Engineer: The target is the co-chaperone DjlA N-terminal domain-containing protein from Alteromonadales: MILARLRRLLSSEQDSGIKQSEVDARLACAALLLEVSRSDGSQSPEEKAAIWHLLEEGFSLSERELRLLFDQALEVSEEASDLFAFTSVAKKNLSQAQKIALIQGLWRVAYADGDLDPQEEGVIRKVADLLYVSHGDYIQAKLAAQPAQ

The starting minibinder is: QSIIEELEDLLDDILDDIDEQEDDGGRSLSYRLLKRLAEIIEKAIEALEEEEDEEEIIEEMEEFIEFLALNSGLRPFLIRLLDIAEAIEERRNQ

The predicted pose of the binder on its target:
Amino acid sequence: MILARLRRLLSSEQDSGIKQSEVDARLACAALLLEVSRSDGSQSPEEKAAIWHLLEEGFSLSERELRLLFDQALEVSEEASDLFAFTSVAKKNLSQAQKIALIQGLWRVAYADGDLDPQEEGVIRKVADLLYVSHGDYIQAKLAAQPAQ
Amino acid sequence: QSIIEELEDLLDDILDDIDEQEDDGGRSLSYRLLKRLAEIIEKAIEALEEEEDEEEIIEEMEEFIEFLALNSGLRPFLIRLLDIAEAIEERRNQ
Repeated sequence: MILARLRRLLSSEQDSGIKQSEVDARLACAALLLEVSRSDGSQSPEEKAAIWHLLEEGFSLSERELRLLFDQALEVSEEASDLFAFTSVAKKNLSQAQKIALIQGLWRVAYADGDLDPQEEGVIRKVADLLYVSHGDYIQAKLAAQPAQ
Repeated sequence: QSIIEELEDLLDDILDDIDEQEDDGGRSLSYRLLKRLAEIIEKAIEALEEEEDEEEIIEEMEEFIEFLALNSGLRPFLIRLLDIAEAIEERRNQ
């Protein structure tokens, strides 16, 4: 029974009409969000909750698909920092609007526990540079992500 | 071919892919997941050699296939692992 379900699952991913570039982009975005939360050596529950909600807001995924995405991104992120690999996939597969939304999401994760760490800020700046996000869009994304003022 | 030999062949192919990615100086998002998949297959081989409960071996394979199902770069390997899990299940039911 479970094996037959998995056979159908693997077949339906090829027939779903969801492009592999969209799957890769989802994973890259999730991994980048987790890299910001790791940059000071810890990941708080508040940061993980923020990442979960950002993925939920940004993608049309079922709760099960979202759980699988989040868990896969945790695995990819925890072994070693590979910011260039993740940003390369995001650069290839995201629209400019999606890249700006990603930068805003990175800032929301950085603000999630109330303390902005210079290490987190440096990571976000590097990602924005690698994605060719303009200075103006970078500043707007930062301002948009700040907690309610 | 025996089930263990099929797992060993799959493991060899996965390890070759890992080595190619390391030699090229670049690493895909799937690289880290490939290393995890290799570990699960090594564990399955050891468990089969020690005659551990095949139901638990199948359950771990199923869990990991579902975990990785969204990664299209791994799908050919996942299909082969699923084939092997089905062969183990068929053997158990005889």

Analyst: Every structure and outcome here is computed, not measured.

Engineer: The first design swaps binder Arg32 to Leu and Glu63 to Asp. Arg32 hydrogen-bonds to the backbone of target Val76 and Ala80 and forms a salt bridge with Asp82, while Glu63 has no steady partner. Does this tend to improve or spoil binding?

Analyst: It improves predicted binding greatly and becomes the template. Leu32 nestles against target Glu79, Ala80, Ala85 and Phe86, Asp63 pairs with target Arg64 and Arg67, and binder Arg27 takes over the Asp82 bridge. Covering a mostly nonpolar patch and adding charge pairs may both help.

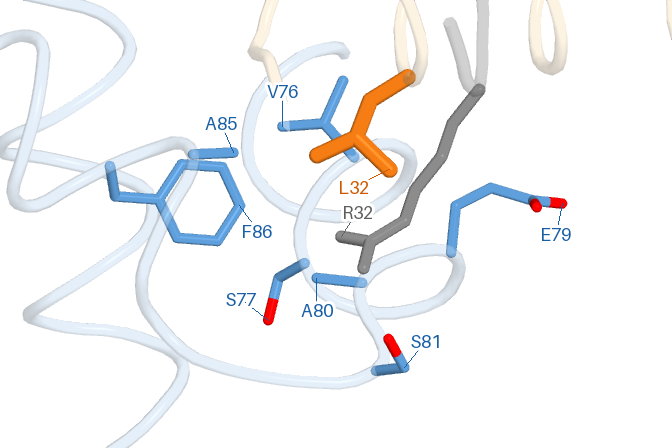
Arg32 to Leu near target Val76, Ala80, Ala85 and Phe86, with the old side chain gray, the new one orange and target residues blue. Here and below, any dashes link polar atoms that lie close in one sampled model; the text goes by what most predictions agree on, which may be fewer bonds.

Engineer: Next come Glu66 to Ile and Leu82 to Ile. Glu66 pairs with target Arg5 and Arg64, and Leu82 lies against target Leu3, Leu6, Arg7 and Leu10. Would this improve on the template?

Analyst: No, it is a large predicted setback. Ile66 touches target Ile2 and Leu68 but cannot form salt bridges, and Ile82 loses Leu10. Leaving those arginines without the acid is the likelier cost.

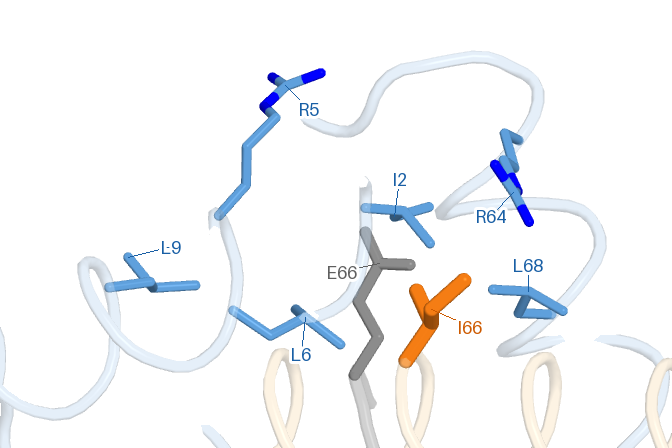
Glu66 to Ile among target Ile2, Arg5, Arg64 and Leu68.

Engineer: Now Arg27 to Gln and Phe67 to Leu. Arg27 holds target Asp82, Phe84 and the Ala85 backbone, while Phe67 sits among target Val23, Leu27, Leu68, Leu69 and Gln72. Tighter or looser?

Analyst: Far looser, in the prediction. Gln27 trades its contacts for a hydrogen bond to target Ser81. Leu67 leaves the hydrophobic pocket for target Asp71, Gln72 and Glu75. Either loss could matter.

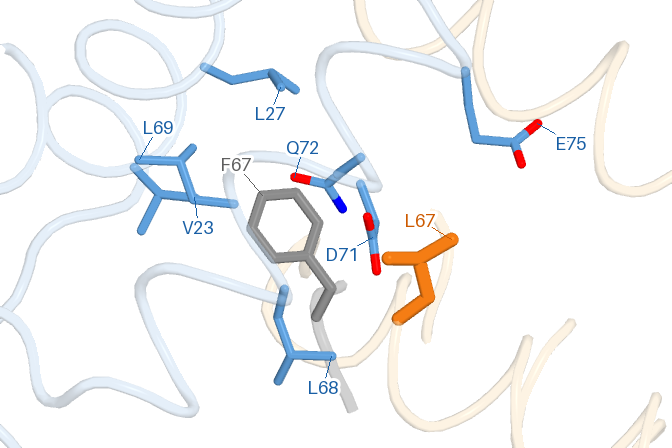
Phe67 to Leu with target Val23, Leu27, Leu69 and Gln72.

Engineer: Take Lys35 to Arg and Leu70 to Tyr. Lys35 pairs with target Glu79, and Leu70 touches target Lys19. True or false: binding strengthens.

Analyst: True, predicted binding improves, and this becomes the template. Arg35 keeps the bridge and also lies against Glu79, while Tyr70 spans target Leu9, Glu13 and Lys19. The larger side chains probably cover more surface.

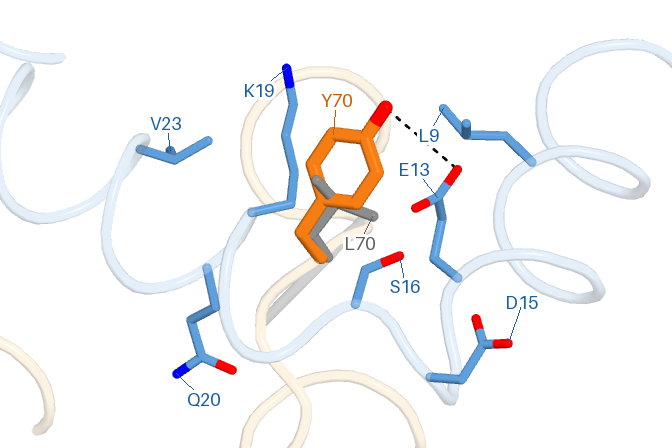
Leu70 to Tyr near target Leu9, Glu13 and Lys19.

Engineer: Do Arg27 to Tyr and Asn71 to Ser make a better binder? Arg27 bridges to target Asp82, and Asn71 rests on target Gln20.

Analyst: No, a much worse one by prediction. Tyr27 only grazes target Asp82 and Ala85, and the shorter Ser71 hardly reaches Gln20. As with glutamine, position 27 has lost its charge, which may be part of the cost.

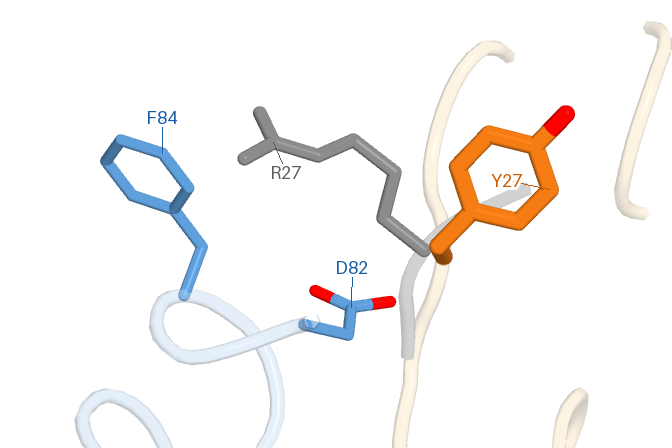
Arg27 to Tyr beside target Asp82 and Phe84.

Engineer: Consider Arg36 to Val and Phe67 to Met. Arg36 pairs with target Glu75, and Phe67 occupies the pocket by target Val23 and Leu27. Which way does binding move, if at all?

Analyst: Sharply downward, as modelled. Val36 just brushes target Glu75 and Glu79, and Met67 moves out to target Asp71, Gln72 and Glu75. A flexible chain seems a poor stand-in for the ring, though the lost bridge could also count.

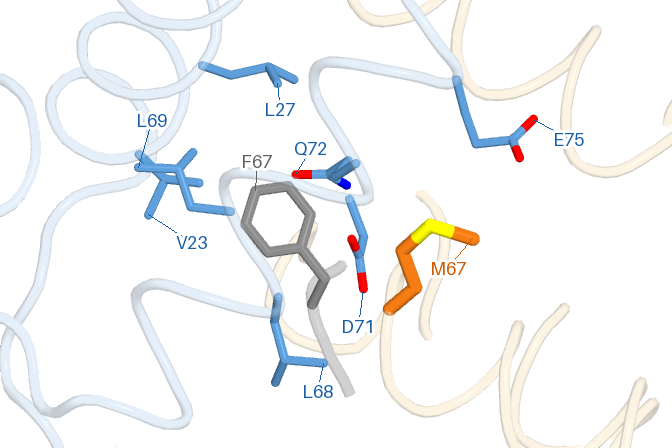
Phe67 to Met with target Val23, Leu27, Gln72 and Glu75.

Engineer: What about Leu29 to Arg and Glu39 to Arg? Leu29 contacts target Asp24, Leu27, Phe86 and Val89, and Glu39 sits near the like charges of target Glu75 and Glu79. Does this help or spoil binding?

Analyst: It is predicted to spoil it. The binder shifts, Arg29 lands on target Ser21, Arg39 touches Glu79, and binder Arg27 loses target Asp82. A charge probably fits badly on the greasy patch that Leu29 covered.

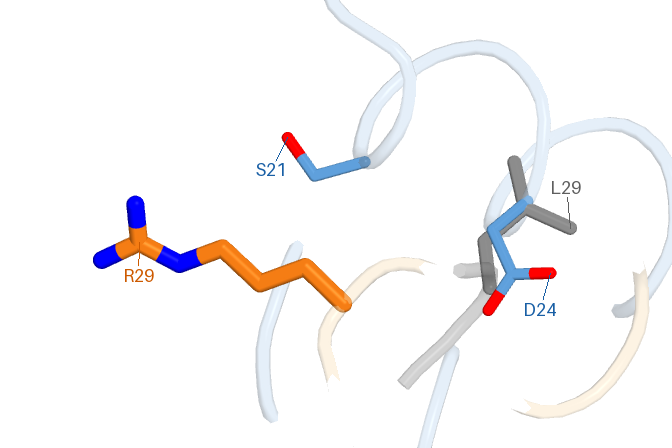
Leu29 to Arg near target Ser21 and Asp24, with the old binder laid onto the new pose.

Engineer: Then Glu39 to Gln and Phe67 to Val, changing the acid near target Glu79 and the ring in the target's hydrophobic pocket. Would that beat the template?

Analyst: No, the prediction is a major setback. Gln39 gains a hydrogen bond to Glu79, but Val67 reaches only target Leu68 and Gln72. Valine is presumably too small to fill the pocket.

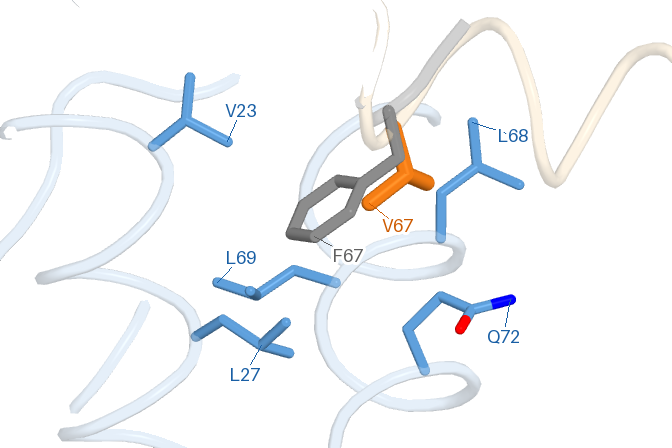
Phe67 to Val among target Val23, Leu27, Leu68, Leu69 and Gln72.

Engineer: Next are Arg36 to Lys and Phe64 to His. Arg36 bridges to target Glu75, and Phe64 skims target Gln72. Does this bind more tightly or more loosely?

Analyst: Much more loosely, by prediction. Lys36 keeps the bridge, His64 has no steady contact, and binder Leu32, Asp63 and Glu66 lose some packing. These modest changes don't explain so large a drop.

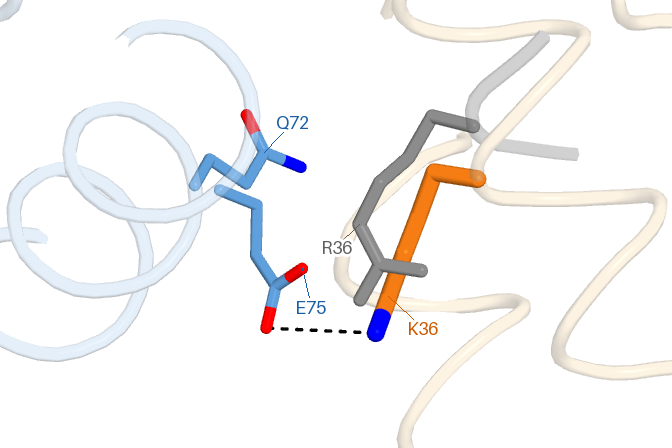
Arg36 to Lys beside target Gln72 and Glu75.

Engineer: Now Arg36 to Val comes with Leu68 to Asn. Arg36 pairs with target Glu75, and binder Leu68 has no lasting target contact. True or false: this strengthens binding.

Analyst: True, computed binding improves, and this is the new template. Val36 settles on target Glu75 and Val76, Asn68 hydrogen-bonds to target Gln72, and binder Leu32 and Leu33 pick up Val76. Closer packing may outweigh the lost bridge. It also suggests that Met67 was the main trouble when Val36 appeared before.

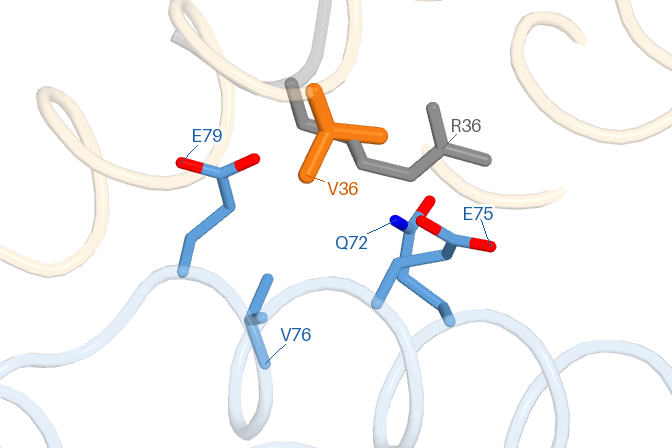
Arg36 to Val near target Gln72, Glu75 and Val76.

Engineer: Do Glu66 to Asp and Leu82 to Ile make it a better binder? Glu66 holds target Arg5 and Arg64, and Leu82 covers target Leu3, Leu6, Arg7 and Leu10.

Analyst: No, it is predicted to be no different, so the template stays. Asp66 keeps both bridges, while Ile82 retains only Leu6 and Arg7. Since Ile82 is tolerated here, its earlier pairing with Ile66 probably suffered from losing the acid.

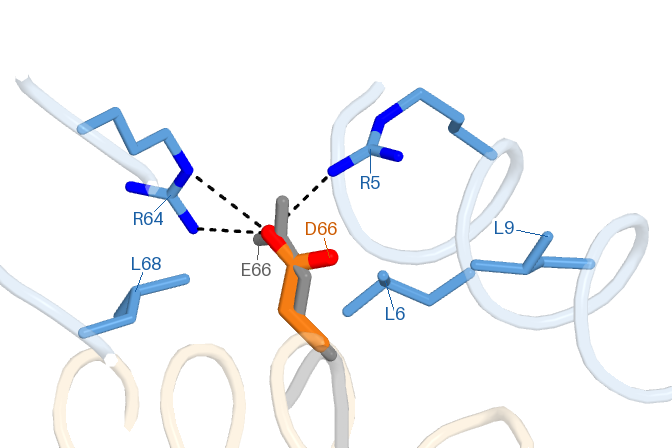
Glu66 to Asp among target Arg5, Leu6, Arg64 and Leu68.

Engineer: Take Phe67 to His and Asn71 to Met. Phe67 fills the pocket around target Leu27 and Leu69, and Asn71 touches target Gln20. In what direction does binding go?

Analyst: Steeply downward in the prediction, with no reliable placement of the binder, so new contacts can't be read. A polar ring may be unwelcome among those leucines, but Met71 could contribute.

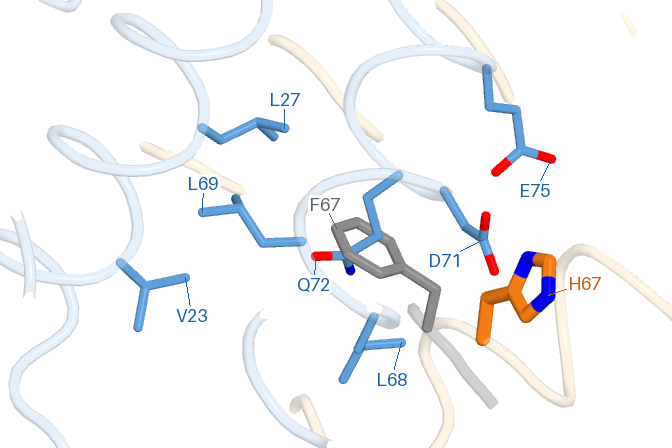
Phe67 to His with target Val23, Leu27, Leu68 and Leu69.

Engineer: How about Leu33 to Phe and Arg75 to Glu? Leu33 lies on target Gln72 and Val76, and Arg75 hydrogen-bonds to the backbone of target Leu10. Does this tend to improve or spoil binding?

Analyst: It tends to spoil predicted binding. Phe33 adds target Leu27, but Glu75 on the binder scarcely meets Leu10, and binder Phe64 and Asn68 lose target Gln72. The ring may crowd its neighbours, and glutamate cannot donate arginine's hydrogen bond.

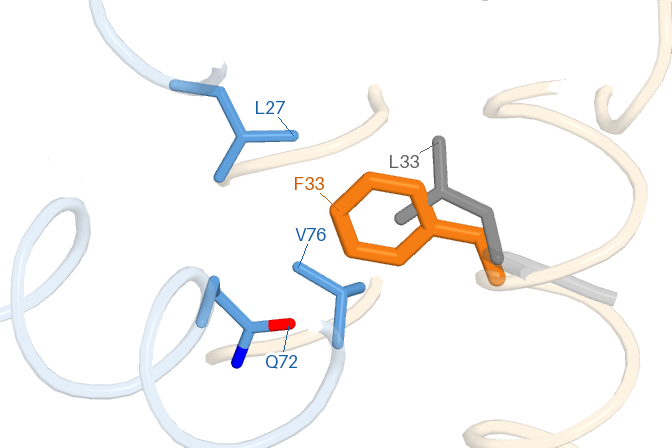
Leu33 to Phe near target Leu27, Gln72 and Val76.

Engineer: Next come Arg27 to Lys and Ser72 to Leu. Arg27 contacts target Asp82 and Phe84, and Ser72 bonds through its backbone to target Gln20. Would this improve on the template?

Analyst: No, it is a lateral move as modelled, and isn't kept. Lys27 preserves the Asp82 bridge, and Leu72 keeps the backbone bond while adding target Ser16. Set beside glutamine and tyrosine, lysine suggests that positive charge is what counts at 27.

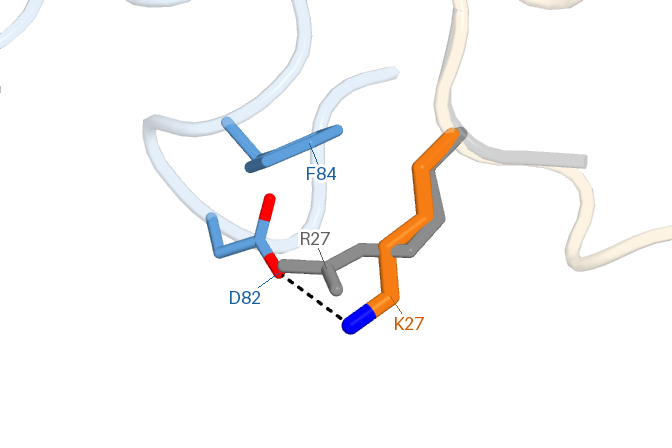
Arg27 to Lys beside target Asp82 and Phe84.

Engineer: Now Glu59 to Asp and Asn68 to Arg. Glu59 has no steady partner, and Asn68 hydrogen-bonds to target Gln72. Tighter or looser?

Analyst: Far looser, according to the prediction, and the binder's position is too uncertain to assign contacts. Arginine may be too bulky where asparagine fitted, though Asp59 can't be ruled out.

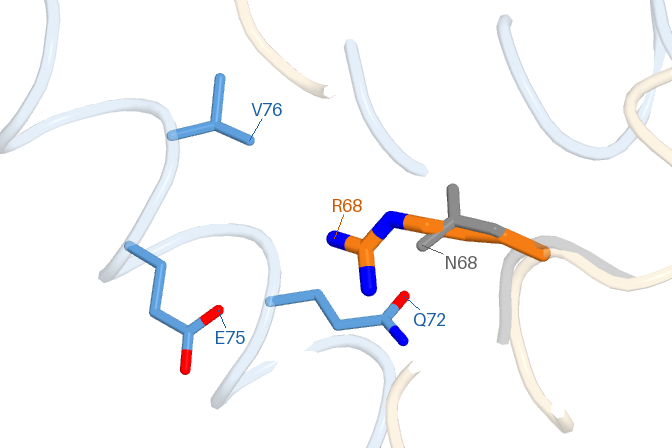
Asn68 to Arg near target Gln72, Glu75 and Val76.

Engineer: Consider Arg35 to Lys and Glu39 to Lys. Arg35 pairs with target Glu79, and Glu39 faces the like charges of target Glu75 and Glu79. True or false: binding strengthens.

Analyst: False; predicted binding is essentially unchanged, and the template stands. Lys35 keeps its bridge, and Lys39 pairs with target Glu75, Glu78 and Glu79. Such bridges may earn little if they remain exposed to water.

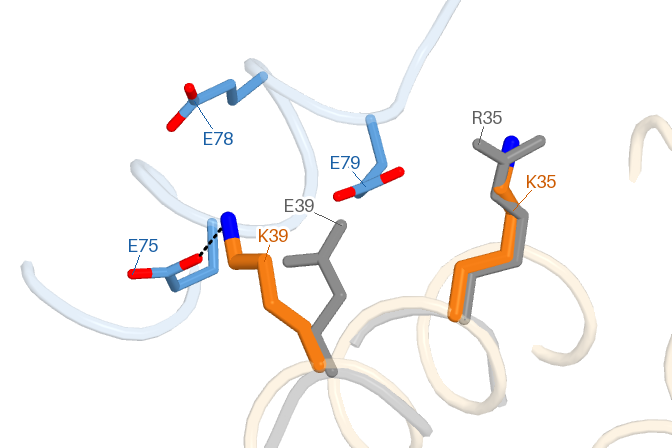
Glu39 to Lys and Arg35 to Lys with target Glu75, Glu78 and Glu79.

Engineer: Do Glu59 to Gln and Asp83 to Leu make a better binder? Glu59 lacks a steady contact, and Asp83 bridges to target Arg7.

Analyst: No, the prediction is about level. Gln59 grazes target Arg64, and Leu83 makes no lasting contact. The bridge may be dispensable because binder Glu86 also pairs with Arg7.

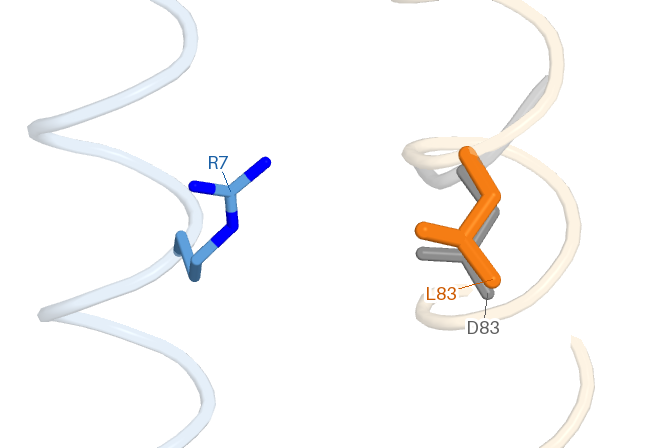
Asp83 to Leu beside target Arg7.

Engineer: Which design comes out best overall?

Analyst: The template that carries Arg32 to Leu, Lys35 to Arg, Arg36 to Val, Glu63 to Asp, Leu68 to Asn and Leu70 to Tyr. It is predicted to bind far better than the start, with a confidently modelled interface: QSIIEELEDLLDDILDDIDEQEDDGGRSLSYLLLRVLAEIIEKAIEALEEEEDEEEIIEEMEDFIEFNAYNSGLRPFLIRLLDIAEAIEERRNQ

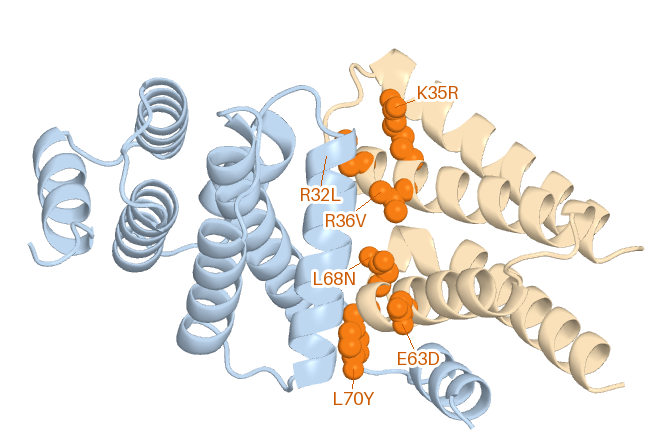
The final complex, with the target pale blue, the binder pale orange and side chains that differ from the start as orange spheres.

Engineer: What does this target want from a binder?

Analyst: The predictions favor a hydrophobic core edged with a few charges. On the binder, they favor Phe67 in the pocket of target Val23, Leu27, Leu68 and Leu69, with Leu29 and Leu32 against target Phe86, and Leu33 and Val36 over target Val76. Binder Ile65, Leu78 and Leu82 cover the leucines of the target's first helix.

Around these, they favor a positive residue at 27 for target Asp82, and acids at 63 and 66 for target Arg5, Arg64 and Arg67. Binder Asn68 and Tyr70 accompany gains, though each arrived with another swap. Extra salt bridges from position 39 bring no evident benefit.

They argue against smaller or polar residues at 67, neutral ones at 27 or 66, and arginine at 29 or 68, with the caution that each of these was seen only in a pair of swaps.